# Minibinder design against a DUF3558 domain-containing protein

The target is a DUF3558 domain-containing protein from Nocardia abscessus.

Target sequence: MLPLQFPFHPPRPPGAHESGGSPATTTTQAAAGTSAALFDPCTGIPENALTSAGLDPASKQVGVGGVKQPGWEICGWKGADFTLGVFSNTSSVAEFERKPGNVDFQDVTIAGRPGRQFRVDDAAKDQMCDVLFPARQGLLQLTLVNKTAGQNPCDRLSSVGEAIVPALPK

Starting binder: QLEIEEEDDDNFTLRAYEFLTDDDDFTLVFIFVEDPDGNTSMYKVAVPRDEDIDKKVKKAIKKIKKELKK

Predicted complex (target, then binder):
Amino acid sequence: MLPLQFPFHPPRPPGAHESGGSPATTTTQAAAGTSAALFDPCTGIPENALTSAGLDPASKQVGVGGVKQPGWEICGWKGADFTLGVFSNTSSVAEFERKPGNVDFQDVTIAGRPGRQFRVDDAAKDQMCDVLFPARQGLLQLTLVNKTAGQNPCDRLSSVGEAIVPALPK
Amino acid sequence: QLEIEEEDDDNFTLRAYEFLTDDDDFTLVFIFVEDPDGNTSMYKVAVPRDEDIDKKVKKAIKKIKKELKK
Repeated sequence: MLPLQFPFHPPRPPGAHESGGSPATTTTQAAAGTSAALFDPCTGIPENALTSAGLDPASKQVGVGGVKQPGWEICGWKGADFTLGVFSNTSSVAEFERKPGNVDFQDVTIAGRPGRQFRVDDAAKDQMCDVLFPARQGLLQLTLVNKTAGQNPCDRLSSVGEAIVPALPK
Repeated sequence: QLEIEEEDDDNFTLRAYEFLTDDDDFTLVFIFVEDPDGNTSMYKVAVPRDEDIDKKVKKAIKKIKKELKK
């Protein structure tokens, strides 16, 4: 009776996954980190990729505002005049395309990897760019926010992505 | 760190957090939604610096709840 993401992961009985958990956790790989584990960008992106992208590894922030979110693995870093967020979850490109505020979708290729670029139609439209990469475990997303208007955020995200995207799982 | 948590009649949980940016023009807020079955989703709201973040985020939450009831 579990959520729609189950096409990717085995369902859990209601309440059984956290309750007492000795016998029901016996699926051979339930806790091995294969089916429930998302790529963690905070540990999975090497520092040399970050510095090659112009990011400061010491600026790392886990989650959003330092807060982890259930169903997500999230990390952020700052460069000199921009911020990059990397998001890992089990969503889909189609889900993002259905959200009313997401606009200007187009196919892109970054570091040889096909992705789906879009903008958010609000105050950040000229300073923020997003790219979605379908992955075996779900969806990987890069969000780049420029400090000020001026440089095209999607051009910068493509350039930053040349260093970051190779560290992302397929 | 700022957190706004709401539950409505359909038992959706919405949590809003400011994203770490150095932007001079807006505050970027992420709104994470969890339904009763544990499904998650995420929305972004950019609030101009001269506007009330709390009011704009609450307005966005109302719109999201309305969409989720469709």

All structures and binding outcomes here are computed predictions, and none is an experimental measurement.

## Strand 4 and the acidic loop

Step 1 is A46Y, on binder strand 4. The alanine sits against target A123 and A124, and its backbone hydrogen-bonds to target D122. The mutation is predicted to diminish binding, so the starting design remains the incumbent. Tyrosine still meets both alanines, but the hydrogen bond disappears and the binder shifts, suggesting too little room for a ring.

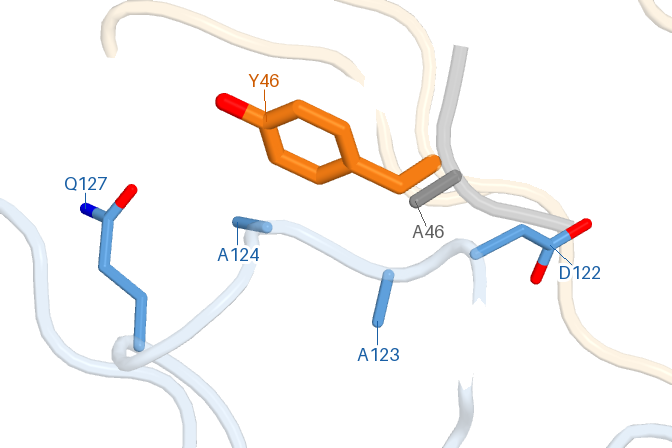
A46Y beside target D122, A123 and A124, with the old side chain gray, the new one orange and target residues blue. Throughout, dashed lines are the polar contacts of just the one model drawn; the text goes by what most predictions agree on, which may be fewer bonds.

Step 2, L20D, replaces a loop leucine lying against target Q61 and K78. Predicted affinity is higher, and this design becomes the incumbent. Aspartate hydrogen-bonds to Q61 and forms a salt bridge with K78, so it probably suits these polar neighbors better than a hydrocarbon does.

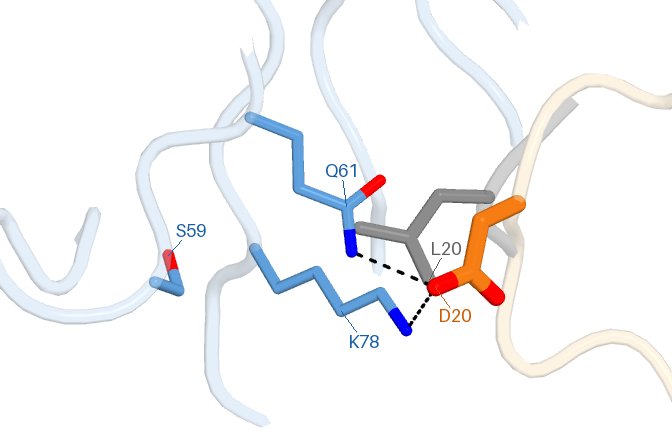
L20D with target S59, Q61 and K78.

Step 3 combines T21W+F30K+V45R+A46K. Binder T21 touches target T83 and V145, binder F30 rests on target V64 and F87, and binder V45 grazes target D122, the backbone partner of binder A46. The calculation strongly disfavors the set, which is dropped. No reliable bound arrangement emerges. Putting a charge on the hydrophobic patch under binder F30 is one plausible cause, but no mutation is isolated.

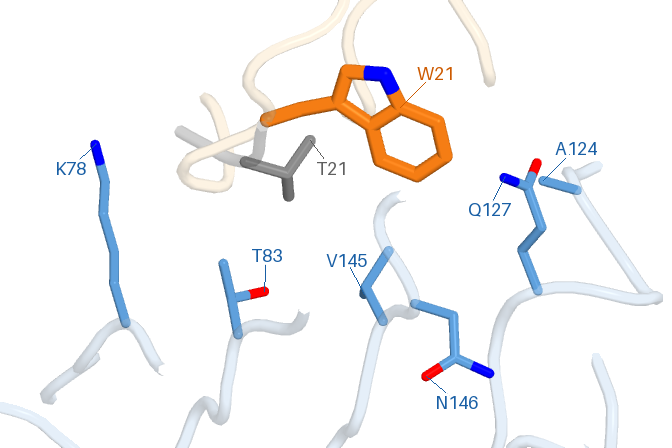
T21W with target K78, T83, Q127 and V145.

Step 4 tries A46P, again at the alanine that contacts target D122 through A124. It is expected to hurt binding and is not kept. Proline touches D122 and A124 but has no backbone NH to donate. Both proline and tyrosine lose the hydrogen bond to D122, which suggests that this bond matters.

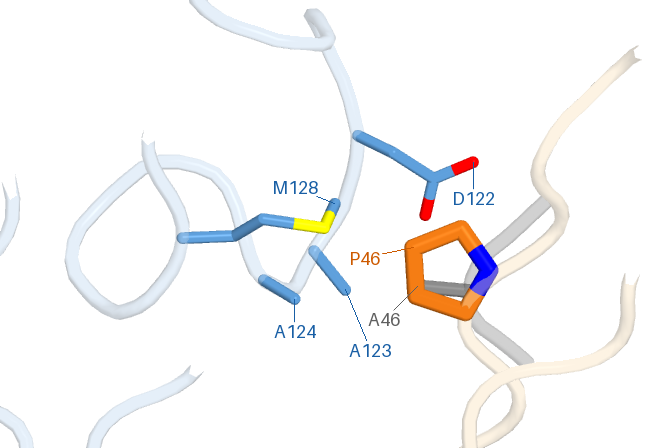
A46P with target D122, A123, A124 and M128.

## Strand 3 and the adjoining loop

Step 5, E34L, changes a strand 3 glutamate with no lasting target contact. Predicted affinity is essentially unchanged, and the incumbent stays. Leucine finds no partner either, and the few contacts that change elsewhere have no apparent net effect.

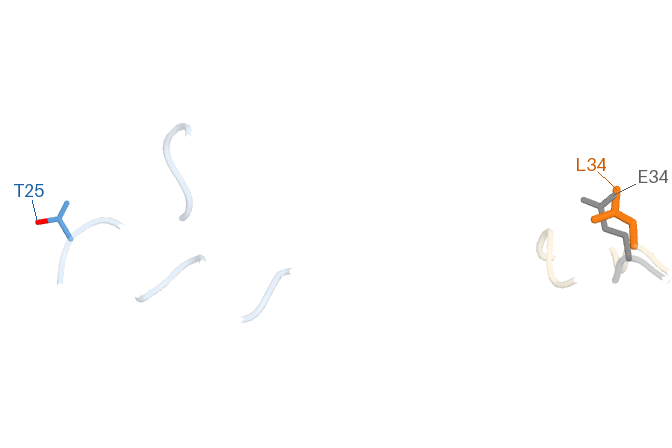
E34L with target T25.

In step 6, D22E lengthens a loop aspartate that forms a salt bridge with target K78 and touches target K147. The calculation shows no preference, so aspartate remains. Glutamate preserves the salt bridge while giving up the K147 contact, so charge may matter more here than length.

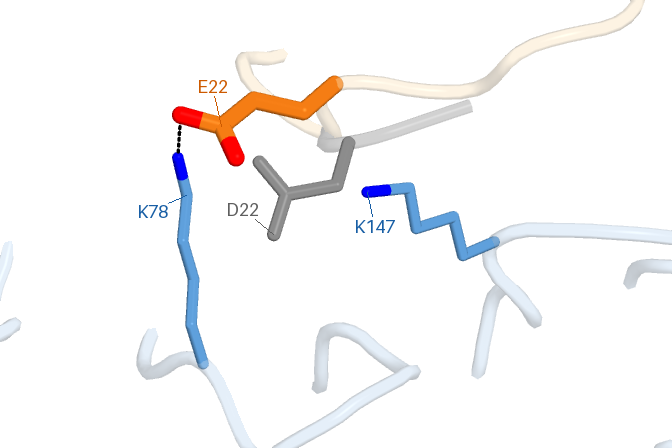
D22E with target K78 and K147.

Step 7, F26Y, adds a hydroxyl to a ring nestled among target A123, A124, Q127 and V145. It is expected neither to help nor to hurt, and is set aside. Tyrosine hydrogen-bonds to the A123 backbone but leaves V145, while binder A46 and P48 lose touch with target A123. The gains and losses may cancel.

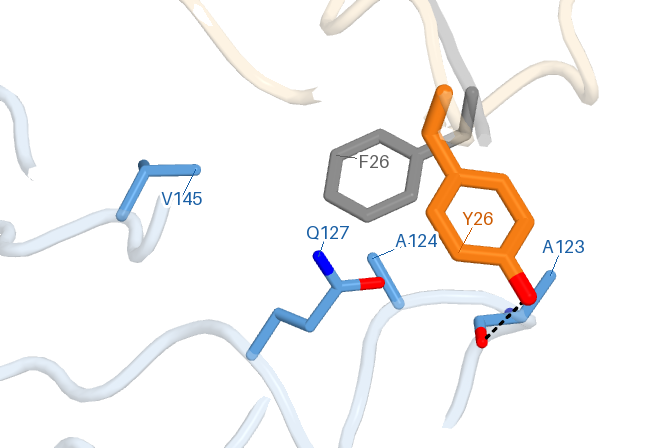
F26Y with target A123, A124, Q127 and V145.

Step 8 is Q1I+F19H+D22E+D23Q. Binder Q1 grazes target G65, binder F19 rests on target V64 and T83, binder D22 meets target K78 and K147, and binder D23 hydrogen-bonds to target Q127. Predicted binding stays level, and none of the mutations is kept.

On the target, isoleucine touches G65, histidine retains V64 and bonds to the G65 backbone, glutamate holds the K78 salt bridge, and glutamine trades Q127 for V145 and the K147 backbone. Binder E18 loses its backbone bond to target G65. Opposing effects could be hidden within the set.

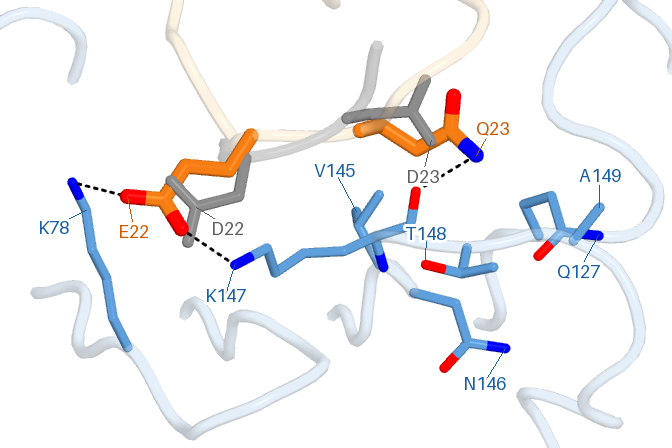
D22E+D23Q with target K78, Q127, V145 and K147.

Step 9, E34Y, returns to the glutamate without a steady partner. The calculation is indifferent, and glutamate stays. Tyrosine does reach the target, hydrogen-bonding to Q69 and leaning on P70. The contacts do not explain why this brings no gain.

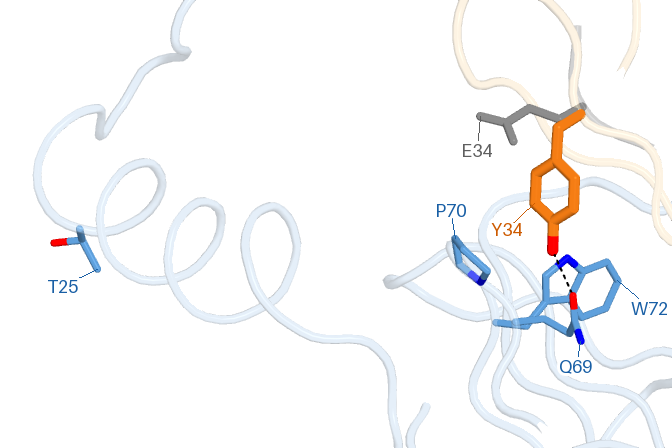
E34Y with target Q69, P70 and W72.

Step 10 applies F26L+F32H+Y43N+K44H. Binder F26 occupies the site around target A124 and V145, binder F32 contacts target V64, Q69, W72 and I74, and binder Y43 lies along target K99. Binder K44 touches target V120 and M128, with a salt bridge to D130 and a hydrogen bond to T143.

Predicted affinity is much lower, and the set is discarded. The binder can no longer be placed with confidence. Loss of hydrophobic aromatic surface is a likely contributor, though the individual effects cannot be separated.

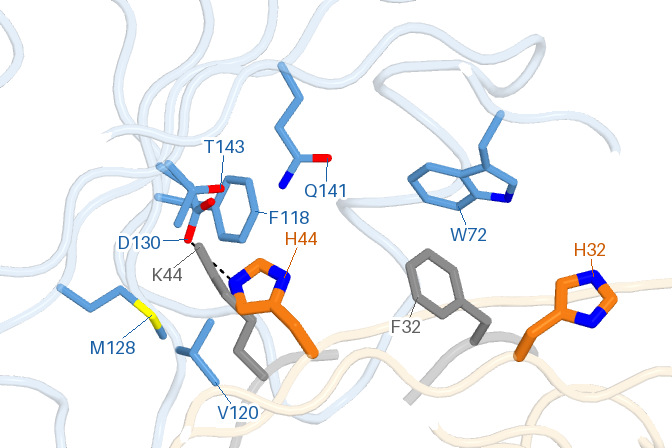
F32H+K44H with target W72, V120, M128, D130 and T143.

## From strand 2 across to the helix

Step 11, E18D, shortens a strand 2 residue whose backbone hydrogen-bonds to that of target G65. Predicted binding holds steady, and so does the incumbent. Aspartate makes the same bond, as one might expect of a contact that needs no side chain.

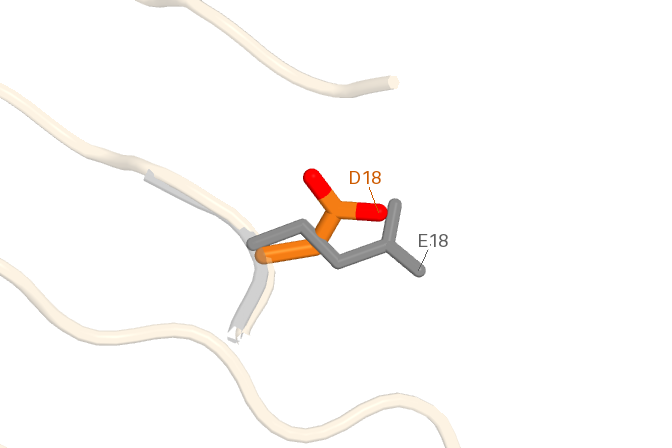
E18D, with no target residue close enough to draw.

Step 12, D23N, neutralizes the loop aspartate that hydrogen-bonds to target Q127. This is predicted to boost binding and joins L20D in the incumbent. Asparagine keeps that bond and adds one to the backbone of target N146, plausibly because its amide can donate hydrogen bonds where a carboxylate cannot. Next door, binder D24 gains a salt bridge to target K147.

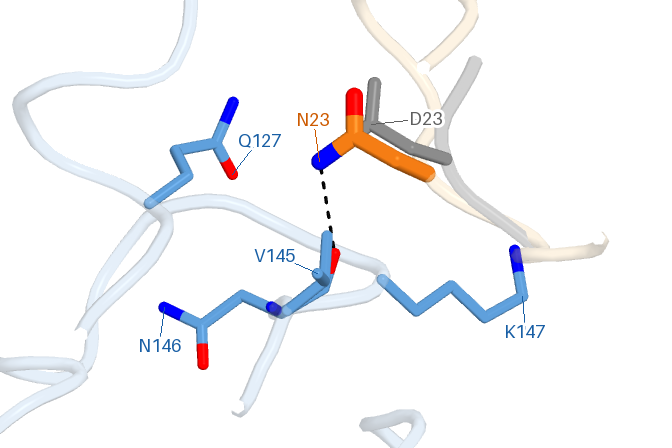
D23N with target Q127, V145, N146 and K147.

Step 13 brings in N39Y+T40V+K44S+E67F. Binder N39 has no stable partner, binder T40 hydrogen-bonds to target W72, and E67 on the binder's helix touches target P100. Binder K44 contacts target M128 and T143 and forms a salt bridge with D130. The calculation favors the combination, and all four mutations enter the incumbent.

Tyrosine hydrogen-bonds to target S91 and E95. Valine settles against target P70 and W72, bonding to W72 through its backbone, and phenylalanine covers target R98 and P100. Serine gives up the salt bridge and only skims the surface. The added contacts may outweigh that loss, but no single mutation can be credited.

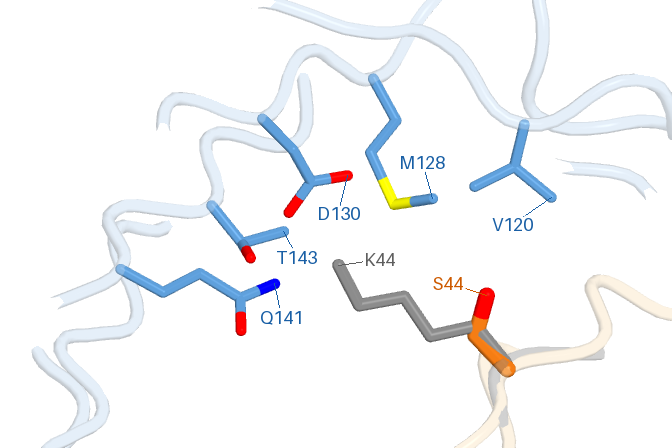
K44S with target V120, M128, D130 and T143.

## Strand 2, the loop and the N-terminus

Step 14, L14F, enlarges a strand 2 leucine that makes no persistent target contact. Predicted affinity is about the same, so leucine is retained. Phenylalanine also stays clear of the target, which probably explains the result.

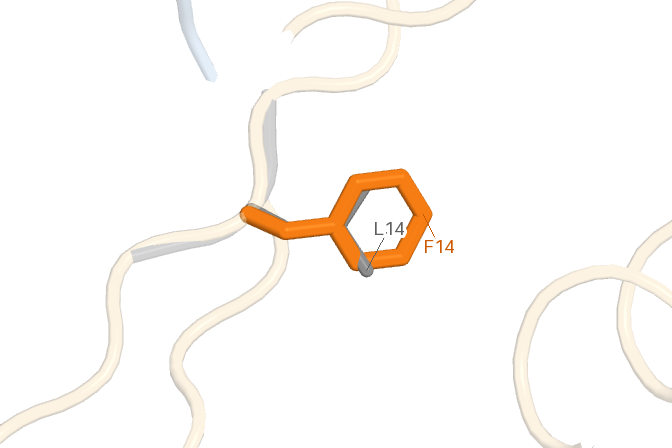
L14F, with the old binder overlaid on the new pose and no target residue near enough to draw.

Step 15 is E18I, at a glutamate that now only brushes target V64 and G65. The mutation is neutral in the calculation and is not adopted. Isoleucine makes the backbone bond to G65 seen earlier with glutamate and aspartate, so the side chain seems to matter little.

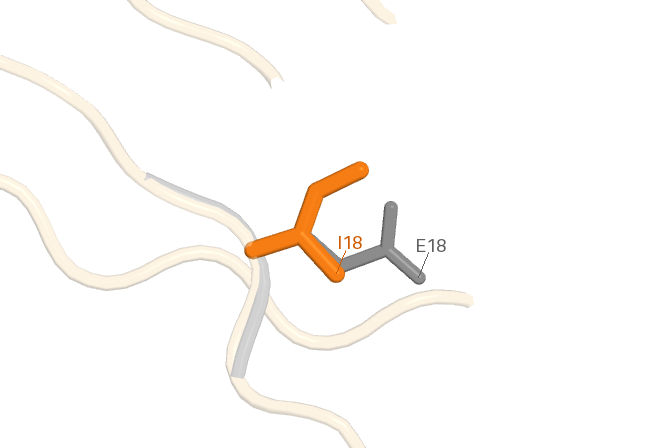
E18I, with no target residue within drawing range.

Step 16, D24E, extends an aspartate that holds target K147 through a backbone hydrogen bond, close contact and a salt bridge, and also hydrogen-bonds to target T148. No real change in binding is expected, and aspartate stays. Glutamate keeps the backbone bond and touches T148 but loses the other interactions. The backbone pairing may be the important part.

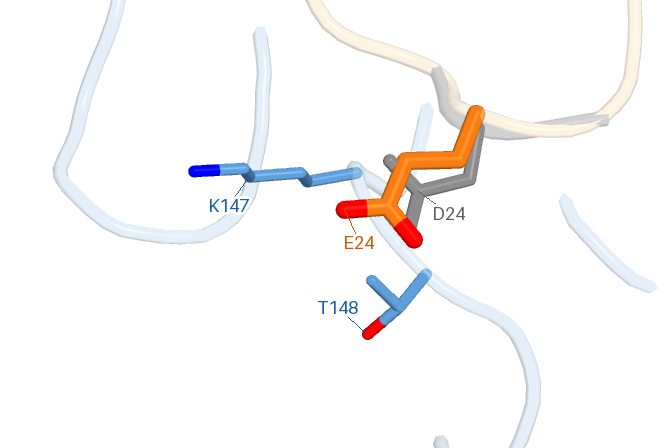
D24E with target K147 and T148.

Step 17, Q1S, alters the binder's first residue, which has no steady hold on the target. Predicted binding is comparable, and the incumbent stands. Serine is equally unengaged, consistent with a terminus that contributes little.

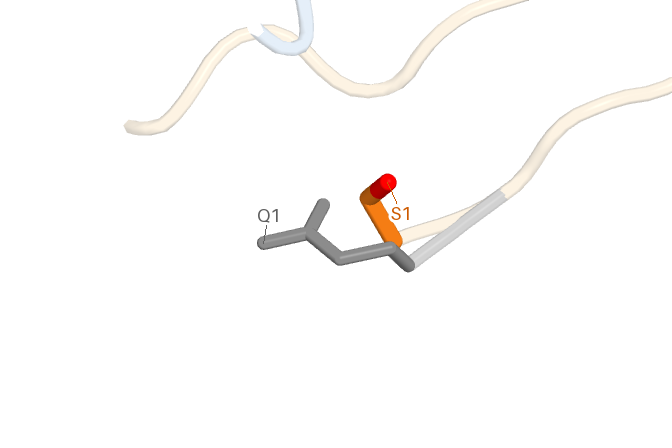
Q1S, with no target residue near enough to show.

## What the target wants from a binder

The best design carries L20D+D23N+N39Y+T40V+K44S+E67F. The calculation favors it by a wide margin over the start and models its interface with confidence.

Final binder: QLEIEEEDDDNFTLRAYEFDTDNDDFTLVFIFVEDPDGYVSMYSVAVPRDEDIDKKVKKAIKKIKKFLKK

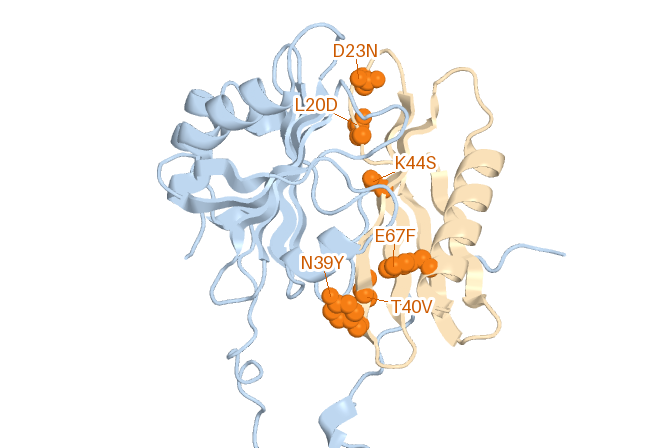
The whole final complex, with the target pale blue, the binder pale orange and side chains that differ from the start as orange spheres.

The predictions favor a hydrophobic center, with binder F19, F30, F32 and M42 covering the target surface formed by V64, W72, I74 and F87. Binder position 26 accepts phenylalanine or tyrosine beside target A123 and A124. The extended interface from binder Y39, V40 and F67 is favored as a group, together with S44.

In the binder's loop, the predictions favor polar residues matched to their partners: aspartate at 20 and an acid at 22 for target K78, asparagine at 23 for the target N146 backbone, and backbone pairing between position 24 and target K147. The single substitutions tried at binder positions 1, 14, 18 and 34 make little predicted difference.

At binder position 46, alanine with its backbone bond to target D122 is preferred over a bulky ring or proline. Most strongly disfavored are the combinations that include a charged or polar replacement for binder F30 or F32.